User: What is the starting design, and how does it sit on its target, T-cell receptor beta chain V region 3H.25?
Target: MATRLLCYTVLCLLGARILNSKVIQTPRYLVKGQGQKAKMRCIPEKGHPVVFWYQQNKNNEFKFLINFQNQEVLQQIDMTEKRFSAECPSNSPCSLEIQSSEAGDSALYLCASSLFGTSDYTFGSGTRLLVIGKA
Starting antibody Fv: VH: EVKLVESGGGLVAPGGSLKLSCAASGFISYNYSDSWVRQTPEKRLEWVAYISSRGSSTYYPDTVKGRFTISRDNAKNTLYLQMSSLKSEDTAIYYCIRRYNFEKYWGQGTTLTVSS VL: DVLMTQTPLSLPVSLGDQASISCRSSQTLSYDGSYSYLEWYLQKPGQSPKLLIYRISNLFSGVPDRFSGSGSGTDFTLKISRVEAEDLGVYYCFQSFGDTRTFGGGTKLEIK

Folding the sequences together gives this model.
Amino acid sequence: MATRLLCYTVLCLLGARILNSKVIQTPRYLVKGQGQKAKMRCIPEKGHPVVFWYQQNKNNEFKFLINFQNQEVLQQIDMTEKRFSAECPSNSPCSLEIQSSEAGDSALYLCASSLFGTSDYTFGSGTRLLVIGKA
Amino acid sequence: EVKLVESGGGLVAPGGSLKLSCAASGFISYNYSDSWVRQTPEKRLEWVAYISSRGSSTYYPDTVKGRFTISRDNAKNTLYLQMSSLKSEDTAIYYCIRRYNFEKYWGQGTTLTVSS
Amino acid sequence: DVLMTQTPLSLPVSLGDQASISCRSSQTLSYDGSYSYLEWYLQKPGQSPKLLIYRISNLFSGVPDRFSGSGSGTDFTLKISRVEAEDLGVYYCFQSFGDTRTFGGGTKLEIK
Repeated sequence: MATRLLCYTVLCLLGARILNSKVIQTPRYLVKGQGQKAKMRCIPEKGHPVVFWYQQNKNNEFKFLINFQNQEVLQQIDMTEKRFSAECPSNSPCSLEIQSSEAGDSALYLCASSLFGTSDYTFGSGTRLLVIGKA
Repeated sequence: EVKLVESGGGLVAPGGSLKLSCAASGFISYNYSDSWVRQTPEKRLEWVAYISSRGSSTYYPDTVKGRFTISRDNAKNTLYLQMSSLKSEDTAIYYCIRRYNFEKYWGQGTTLTVSS
Repeated sequence: DVLMTQTPLSLPVSLGDQASISCRSSQTLSYDGSYSYLEWYLQKPGQSPKLLIYRISNLFSGVPDRFSGSGSGTDFTLKISRVEAEDLGVYYCFQSFGDTRTFGGGTKLEIK
């Protein structure tokens, strides 16, 4: 009974968040084996040309990965340049894809967007990636 | 060493078609965008096509929309510009461009002449 | 489409002069200057254009600090504090706001 009520409440809150034109990230959870590709998606807030991806570790530290202005990469770190594939088409969701998952990639991946890239950041709920070790 | 090499330019009659190619080598980033930019005899630069690294997003200005198609073959590391219904105002040097971070890499250009 | 108007079309200078090139857009490109859609390029004879300045005022790697960019809204300026022979050529502004990408008409910096 409480579990069903919590499920209904979460579904209503998720629906309201989607209707409020915020950043939408999918999937919420992603489980991959070591060596597999891991792809996640982000719909930035409508009208925001600047999009950011961050990795949040267990210590709640944010690690910048890559950002875009309109469909162009502005900045990325060396790890992203060599190990991740990303794009932000104007009429499709942005994507971030780890080409070969490693245990150290297990993290919460956050997408944010803004109008100017300096203020008014809107954050998505994130994609939680778990990379399972070699079986 | 990164390199972009355009090819396929030439002389074409008005109304004709031509396909330009751009071979990319030495790039190791997964995250980039590609464009074609032309320079007219009057030295004006005109952006004419854009494509994302995986080909899922393309854009054209109104001057070429419906006549030009940008495409890519990632297995061959090659960018293309298919041009049709060519007009005299399409006469230009065509450059391919790859951008990632704030770097833009330009090819040497290939010349299209549209003349009767 | 966003129109970019450059002035002057030709700028004759003596070496060592200060030079100023203006670019005006038909639509607003930046509100606060932190993430702008405006770049400046230099094209020397027989070469492809090279990036000088990105996001209005940021010098690209290897560009001398005698170059500076400024502006906001619809009005943007490139300045060269002391022109050297290697600075001669055609300067273009460029915008990538939204889905469009537009160059200015060019400004030829030449010896008078």

Expert: Structures and binding effects here are computed, not measured, and may be mistaken. Numbering is sequential along each chain. Heavy CDR-H1 lies against target Glu81 to Ala86, CDR-H2 reaches Gln71 and Ser85 to Ser90, and CDR-H3 meets Glu72 to Gln76. The light chain covers target Gln69, Asn70 and the Phe116 loop. Each round is compared with the reference, the best design so far.

User: Heavy Asn31 hydrogen-bonds to target Gln76 and the Phe84 and Ala86 backbone, and heavy Tyr50 to the Gln71 backbone. Briefly, how do heavy p.Asn31Gln and p.Tyr50Gln change binding?

Expert: They erode predicted binding, so the reference stays. No reliable pose emerges. Glutamine may overshoot at 31 or fall short at 50.

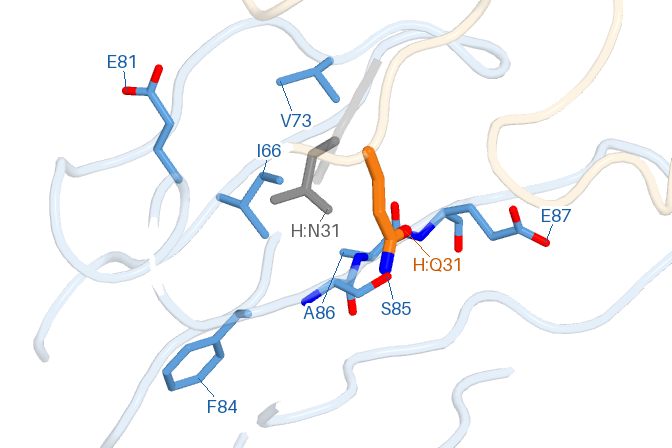
Heavy p.Asn31Gln overlaid on the reference pose near target Phe84 to Glu87, with the old side chain gray, the new orange and the target blue. Each close-up shows one of several predicted models, with close polar atoms joined by dashes; the discussion ignores those that don't recur across predictions.

User: Heavy Phe102 rests on target Leu74 and Gln75. Evaluate p.Phe102Val: better binder, worse or equivalent?

Expert: Better, by prediction, and it becomes the reference. Valine makes no stable target contact, while heavy Ile28 now meets target Lys82. The contacts don't readily explain the gain.

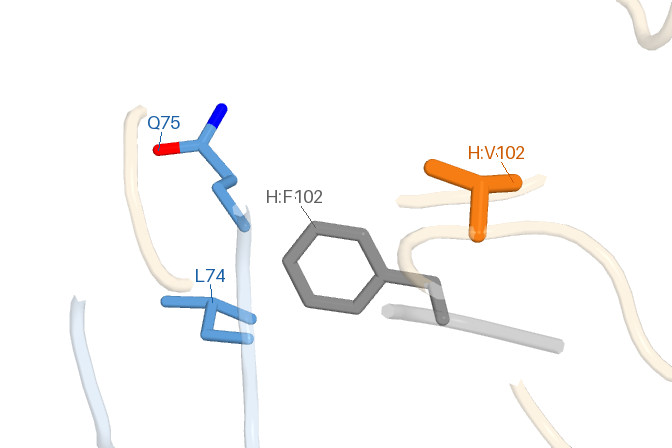
Heavy p.Phe102Val beside target Leu74 and Gln75.

User: Heavy Ser57 grazes target Gln71, Pro89 and Ser90, and heavy Asn101 hydrogen-bonds to the Gln76 backbone. Light Gly98 brushes target Asn70, and light Phe97 has no stable contact. What do heavy p.Ser57Phe and p.Asn101Arg with light p.Phe97His and p.Gly98His do?

Expert: They severely impair predicted binding and are dropped. The pose is uncertain, but larger side chains may crowd the interface.

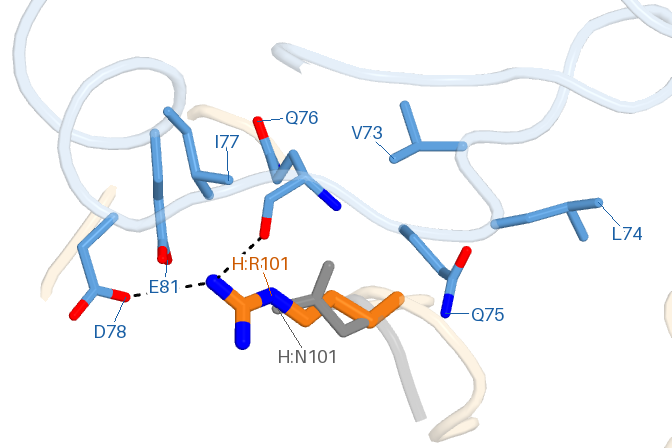
Heavy p.Asn101Arg near target Val73 to Asp78.

User: Heavy Tyr30 lies along target Lys82 to Ser85 and Gln99, with a backbone hydrogen bond to Glu81. Keep or toss p.Tyr30Leu?

Expert: Keep; predicted binding improves. Leucine retains the backbone bond and packing on Lys82 to Phe84, giving up Ser85 and Gln99, and heavy Ile28 loses its Lys82 packing. A smaller hydrophobic side chain perhaps fits this patch more comfortably.

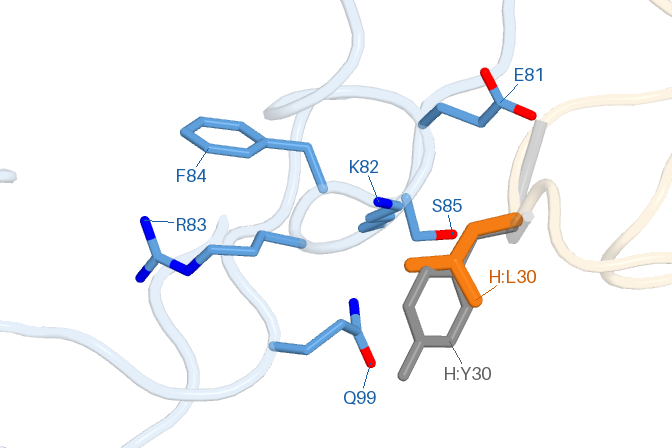
Heavy p.Tyr30Leu with target Glu81 to Ser85 and Gln99.

User: Heavy Tyr100 skims target Gln76 and Glu81, and light Tyr37 rests on target Gln69 and Leu74. Are heavy p.Tyr100Trp and light p.Tyr37Asn worth it?

Expert: Probably; a gain is predicted, and both join the reference. Trp100 hydrogen-bonds to Gln76 through its backbone, while Asn37 leaves Leu74 and hydrogen-bonds to Gln69. Pairing amide with amide makes chemical sense, though either swap could be responsible.

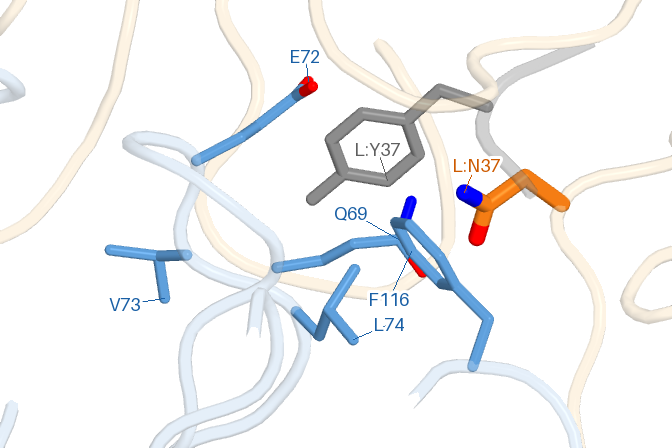
Light p.Tyr37Asn near target Gln69 and Leu74.

User: In the heavy chain, Leu30 packs against target Lys82 to Phe84, Arg54 contacts Ser85 and Glu87, Arg99 salt-bridges Glu72, and Asn101 brushes Val73 and Leu74. How do p.Leu30Ile, p.Arg54Asn, p.Arg99Ala and p.Asn101Asp change binding?

Expert: Predicted binding erodes sharply, and the reference stands. No dependable pose results. Removing arginines and adding an acid plausibly clashes with this glutamate-bearing face.

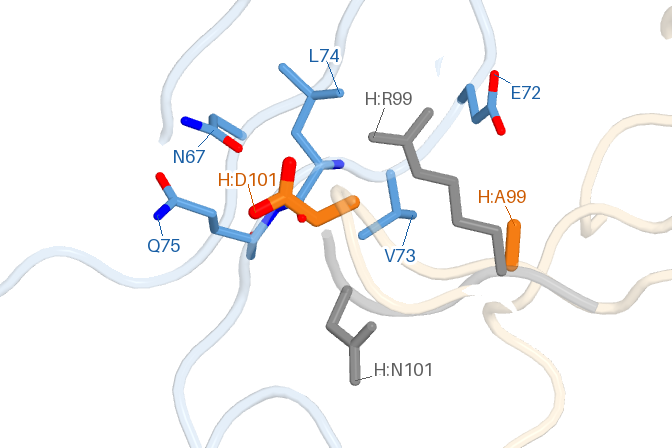
Heavy p.Asn101Asp and p.Arg99Ala overlaid on the reference pose near target Glu72 to Gln75.

User: Heavy Ile28 grazes target Glu81 and Lys82. Heavy Asn31 bonds to Gln76 and the Thr80, Phe84 and Ala86 backbone. Evaluate p.Ile28Lys with p.Asn31Asp.

Expert: A much worse binder by prediction, with no trustworthy pose, so neither stays. Aspartate matches asparagine's size but cannot donate side-chain hydrogen bonds to backbone carbonyls. That is a likely cause, though Lys28 may contribute.

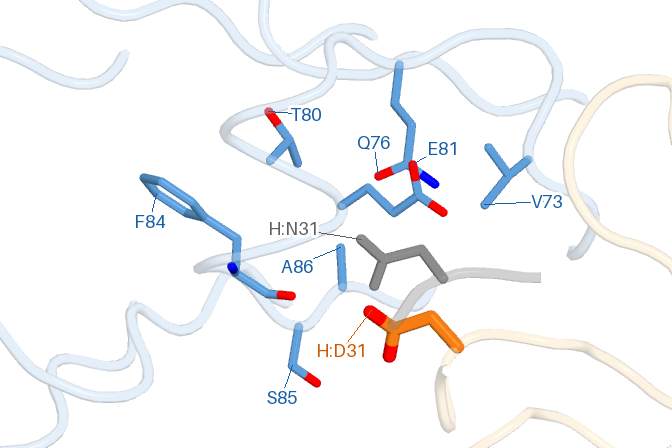
Heavy p.Asn31Asp among target Gln76, Thr80, Phe84 and Ala86.

User: Heavy Ile28 and Val102 skim target Glu81 and Leu74 respectively, heavy Arg54 hydrogen-bonds to Ser85, and light Asn37 to Gln69. What do heavy p.Ile28Thr, p.Arg54Gly and p.Val102Phe with light p.Asn37Phe do?

Expert: They impair predicted binding and are discarded. Phe102 regains Leu74 and Gln75, Phe37 packs on Gln69 and Phe116, and heavy Ser33 and Ser52 bond to Glu72 and Glu87. But the hydrogen bonds from heavy 54, heavy Trp100 and light 37 vanish, which may outweigh those additions.

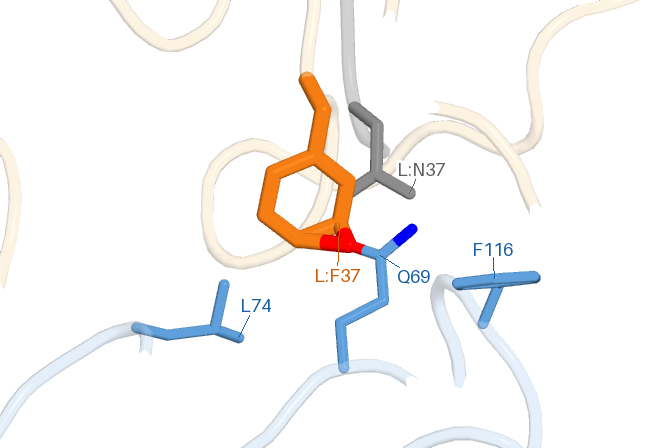
Light p.Asn37Phe with target Gln69, Leu74 and Phe116.

User: Heavy Arg54 hydrogen-bonds to target Ser85 and lies against Glu87. Keep or toss p.Arg54Phe on its own?

Expert: Toss; predicted binding worsens greatly. The ring still touches both residues but loses the hydrogen bond. Heavy Ser52 picks up Glu87, while heavy Trp100 loses its Gln76 bond. This polar, acidic spot seems to prefer a long, positively charged donor.

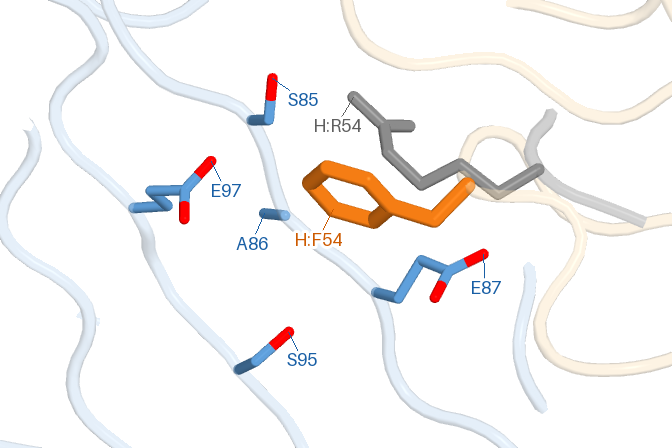
Heavy p.Arg54Phe near target Ser85 and Glu87.

User: Light Ser34 only brushes target Thr118. Is p.Ser34Asp worth it?

Expert: Not for binding; little change is expected, and the reference stays. Aspartate finds no lasting contact. Light Arg55 gains a bond to target Gln75, and heavy Tyr50 loses packing on Gln71. This edge position probably leaves the charge in solvent.

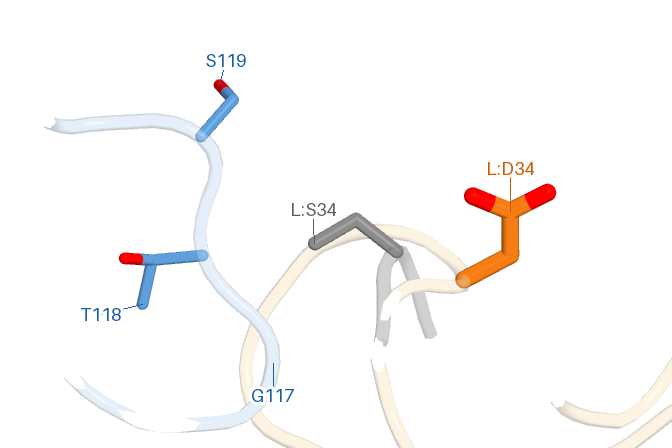
Light p.Ser34Asp beside target Gly117 to Ser119.

User: Heavy Ile28 grazes target Glu81 and Lys82, and light Ser34 grazes Thr118. Light Asn37 and the light Ser96 backbone bond to target Gln69. How do heavy p.Ile28Glu and light p.Ser34Leu, p.Asn37Ser and p.Ser96Tyr change binding?

Expert: They erode predicted binding badly and are left out. Without a convincing pose, I can only suspect disruption around Gln69 or repulsion from Glu81.

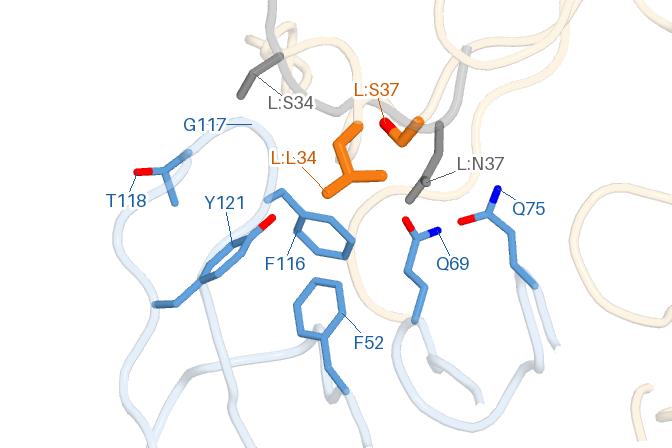
Light p.Ser34Leu and p.Asn37Ser overlaid on the reference pose near target Gln69 and Phe116 to Thr118.

User: Heavy Asn31 packs against target Ile66, Ser85 and Ala86 amid its hydrogen bonds. Evaluate p.Asn31Arg alone.

Expert: A far worse binder in the prediction, so asparagine stays. No pose is reliable. Together with the glutamine and aspartate rounds, this suggests the site needs a short, neutral amide.

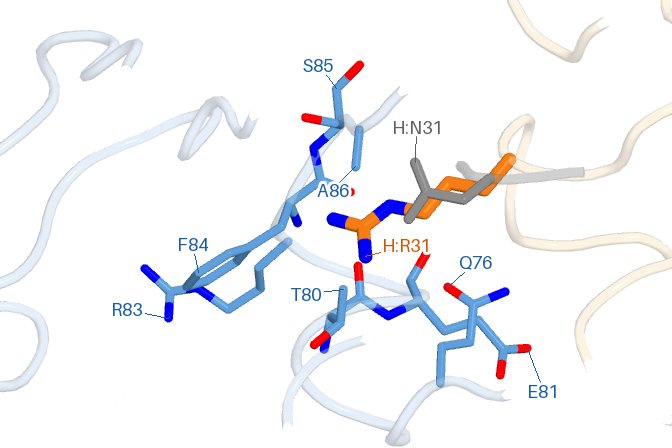
Heavy p.Asn31Arg overlaid on the reference pose near target Gln76, Thr80 and Phe84 to Ala86.

User: Heavy Ile28 skims target Glu81 and Lys82. Light Asp32 rests on target Thr118, light Ser34 brushes it, and light Arg101 salt-bridges Glu72. What do heavy p.Ile28Thr and light p.Asp32Gly, p.Ser34Asp and p.Arg101Lys do?

Expert: They enhance predicted binding, giving a new reference. Lysine preserves the salt bridge, Gly32 leaves the target, and Thr28 and Asp34 touch it only lightly. Heavy Ser56 loses its Glu87 bond, and heavy Tyr50 and Tyr59 their Gln71 packing. These contacts don't account for the gain, and p.Ser34Asp alone was about neutral.

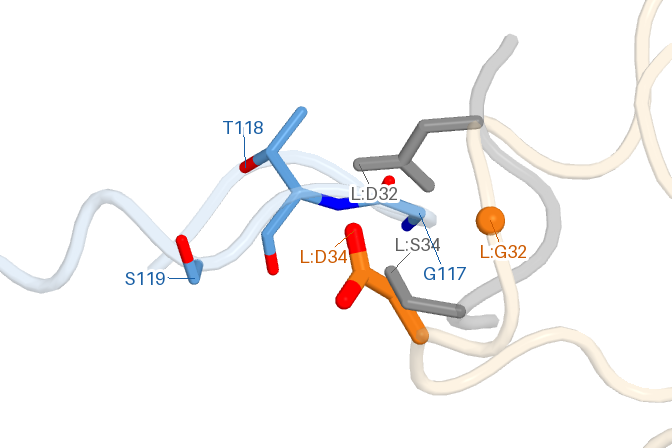
Light p.Ser34Asp and p.Asp32Gly near target Gly117 to Ser119.

User: In the heavy chain, Leu30 packs along target Glu81 to Phe84, while Tyr50, Arg54 and Trp100 hydrogen-bond to Gln71, Ser85 and Gln76 respectively. Keep or toss p.Leu30Glu, p.Tyr50Thr, p.Arg54Val and p.Trp100Tyr?

Expert: Toss; predicted binding worsens drastically, leaving no credible pose. Glu30 may repel Glu81, and the shorter residues at 50 and 54 probably cannot make the old bonds.

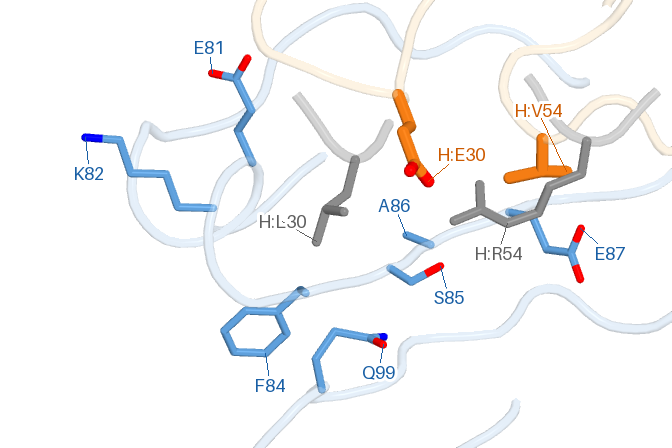
Heavy p.Leu30Glu and p.Arg54Val near target Glu81 and Phe84 to Glu87.

User: Which design is best overall?

Expert: The round 13 design, predicted to bind far better than the start, with a moderately confident interface. It carries heavy p.Ile28Thr, p.Tyr30Leu, p.Tyr100Trp and p.Phe102Val, and light p.Asp32Gly, p.Ser34Asp, p.Tyr37Asn and p.Arg101Lys.
Final design: VH: EVKLVESGGGLVAPGGSLKLSCAASGFTSLNYSDSWVRQTPEKRLEWVAYISSRGSSTYYPDTVKGRFTISRDNAKNTLYLQMSSLKSEDTAIYYCIRRWNVEKYWGQGTTLTVSS VL: DVLMTQTPLSLPVSLGDQASISCRSSQTLSYGGDYSNLEWYLQKPGQSPKLLIYRISNLFSGVPDRFSGSGSGTDFTLKISRVEAEDLGVYYCFQSFGDTKTFGGGTKLEIK

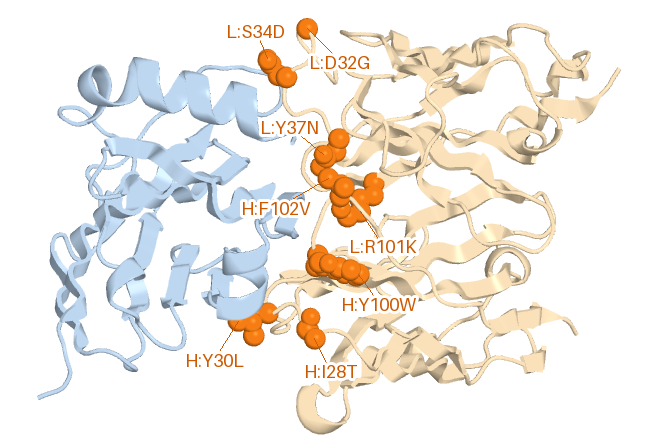
The final complex, target pale blue and binder pale orange, with side chains changed from the start as orange spheres.

User: What does this target want from a binder?

Expert: The predictions favor asparagine at heavy 31, bonded to target Gln76 and the Phe84 and Ala86 backbone, and arginine at heavy 54, bonded to Ser85. Single swaps support both, and also favor leucine over tyrosine at heavy 30 and valine over phenylalanine at heavy 102.

Less directly, they favor positive charges at heavy 99 and light 101 facing target Glu72, heavy Tyr50 at Gln71, and heavy Trp100 with light Asn37, although Asn37's bond to Gln69 is absent from the final model. Light 34 tolerates serine or aspartate. They argue against enlarging or charging heavy 31, making heavy 54 hydrophobic and, more tentatively, placing acids near the target's glutamates.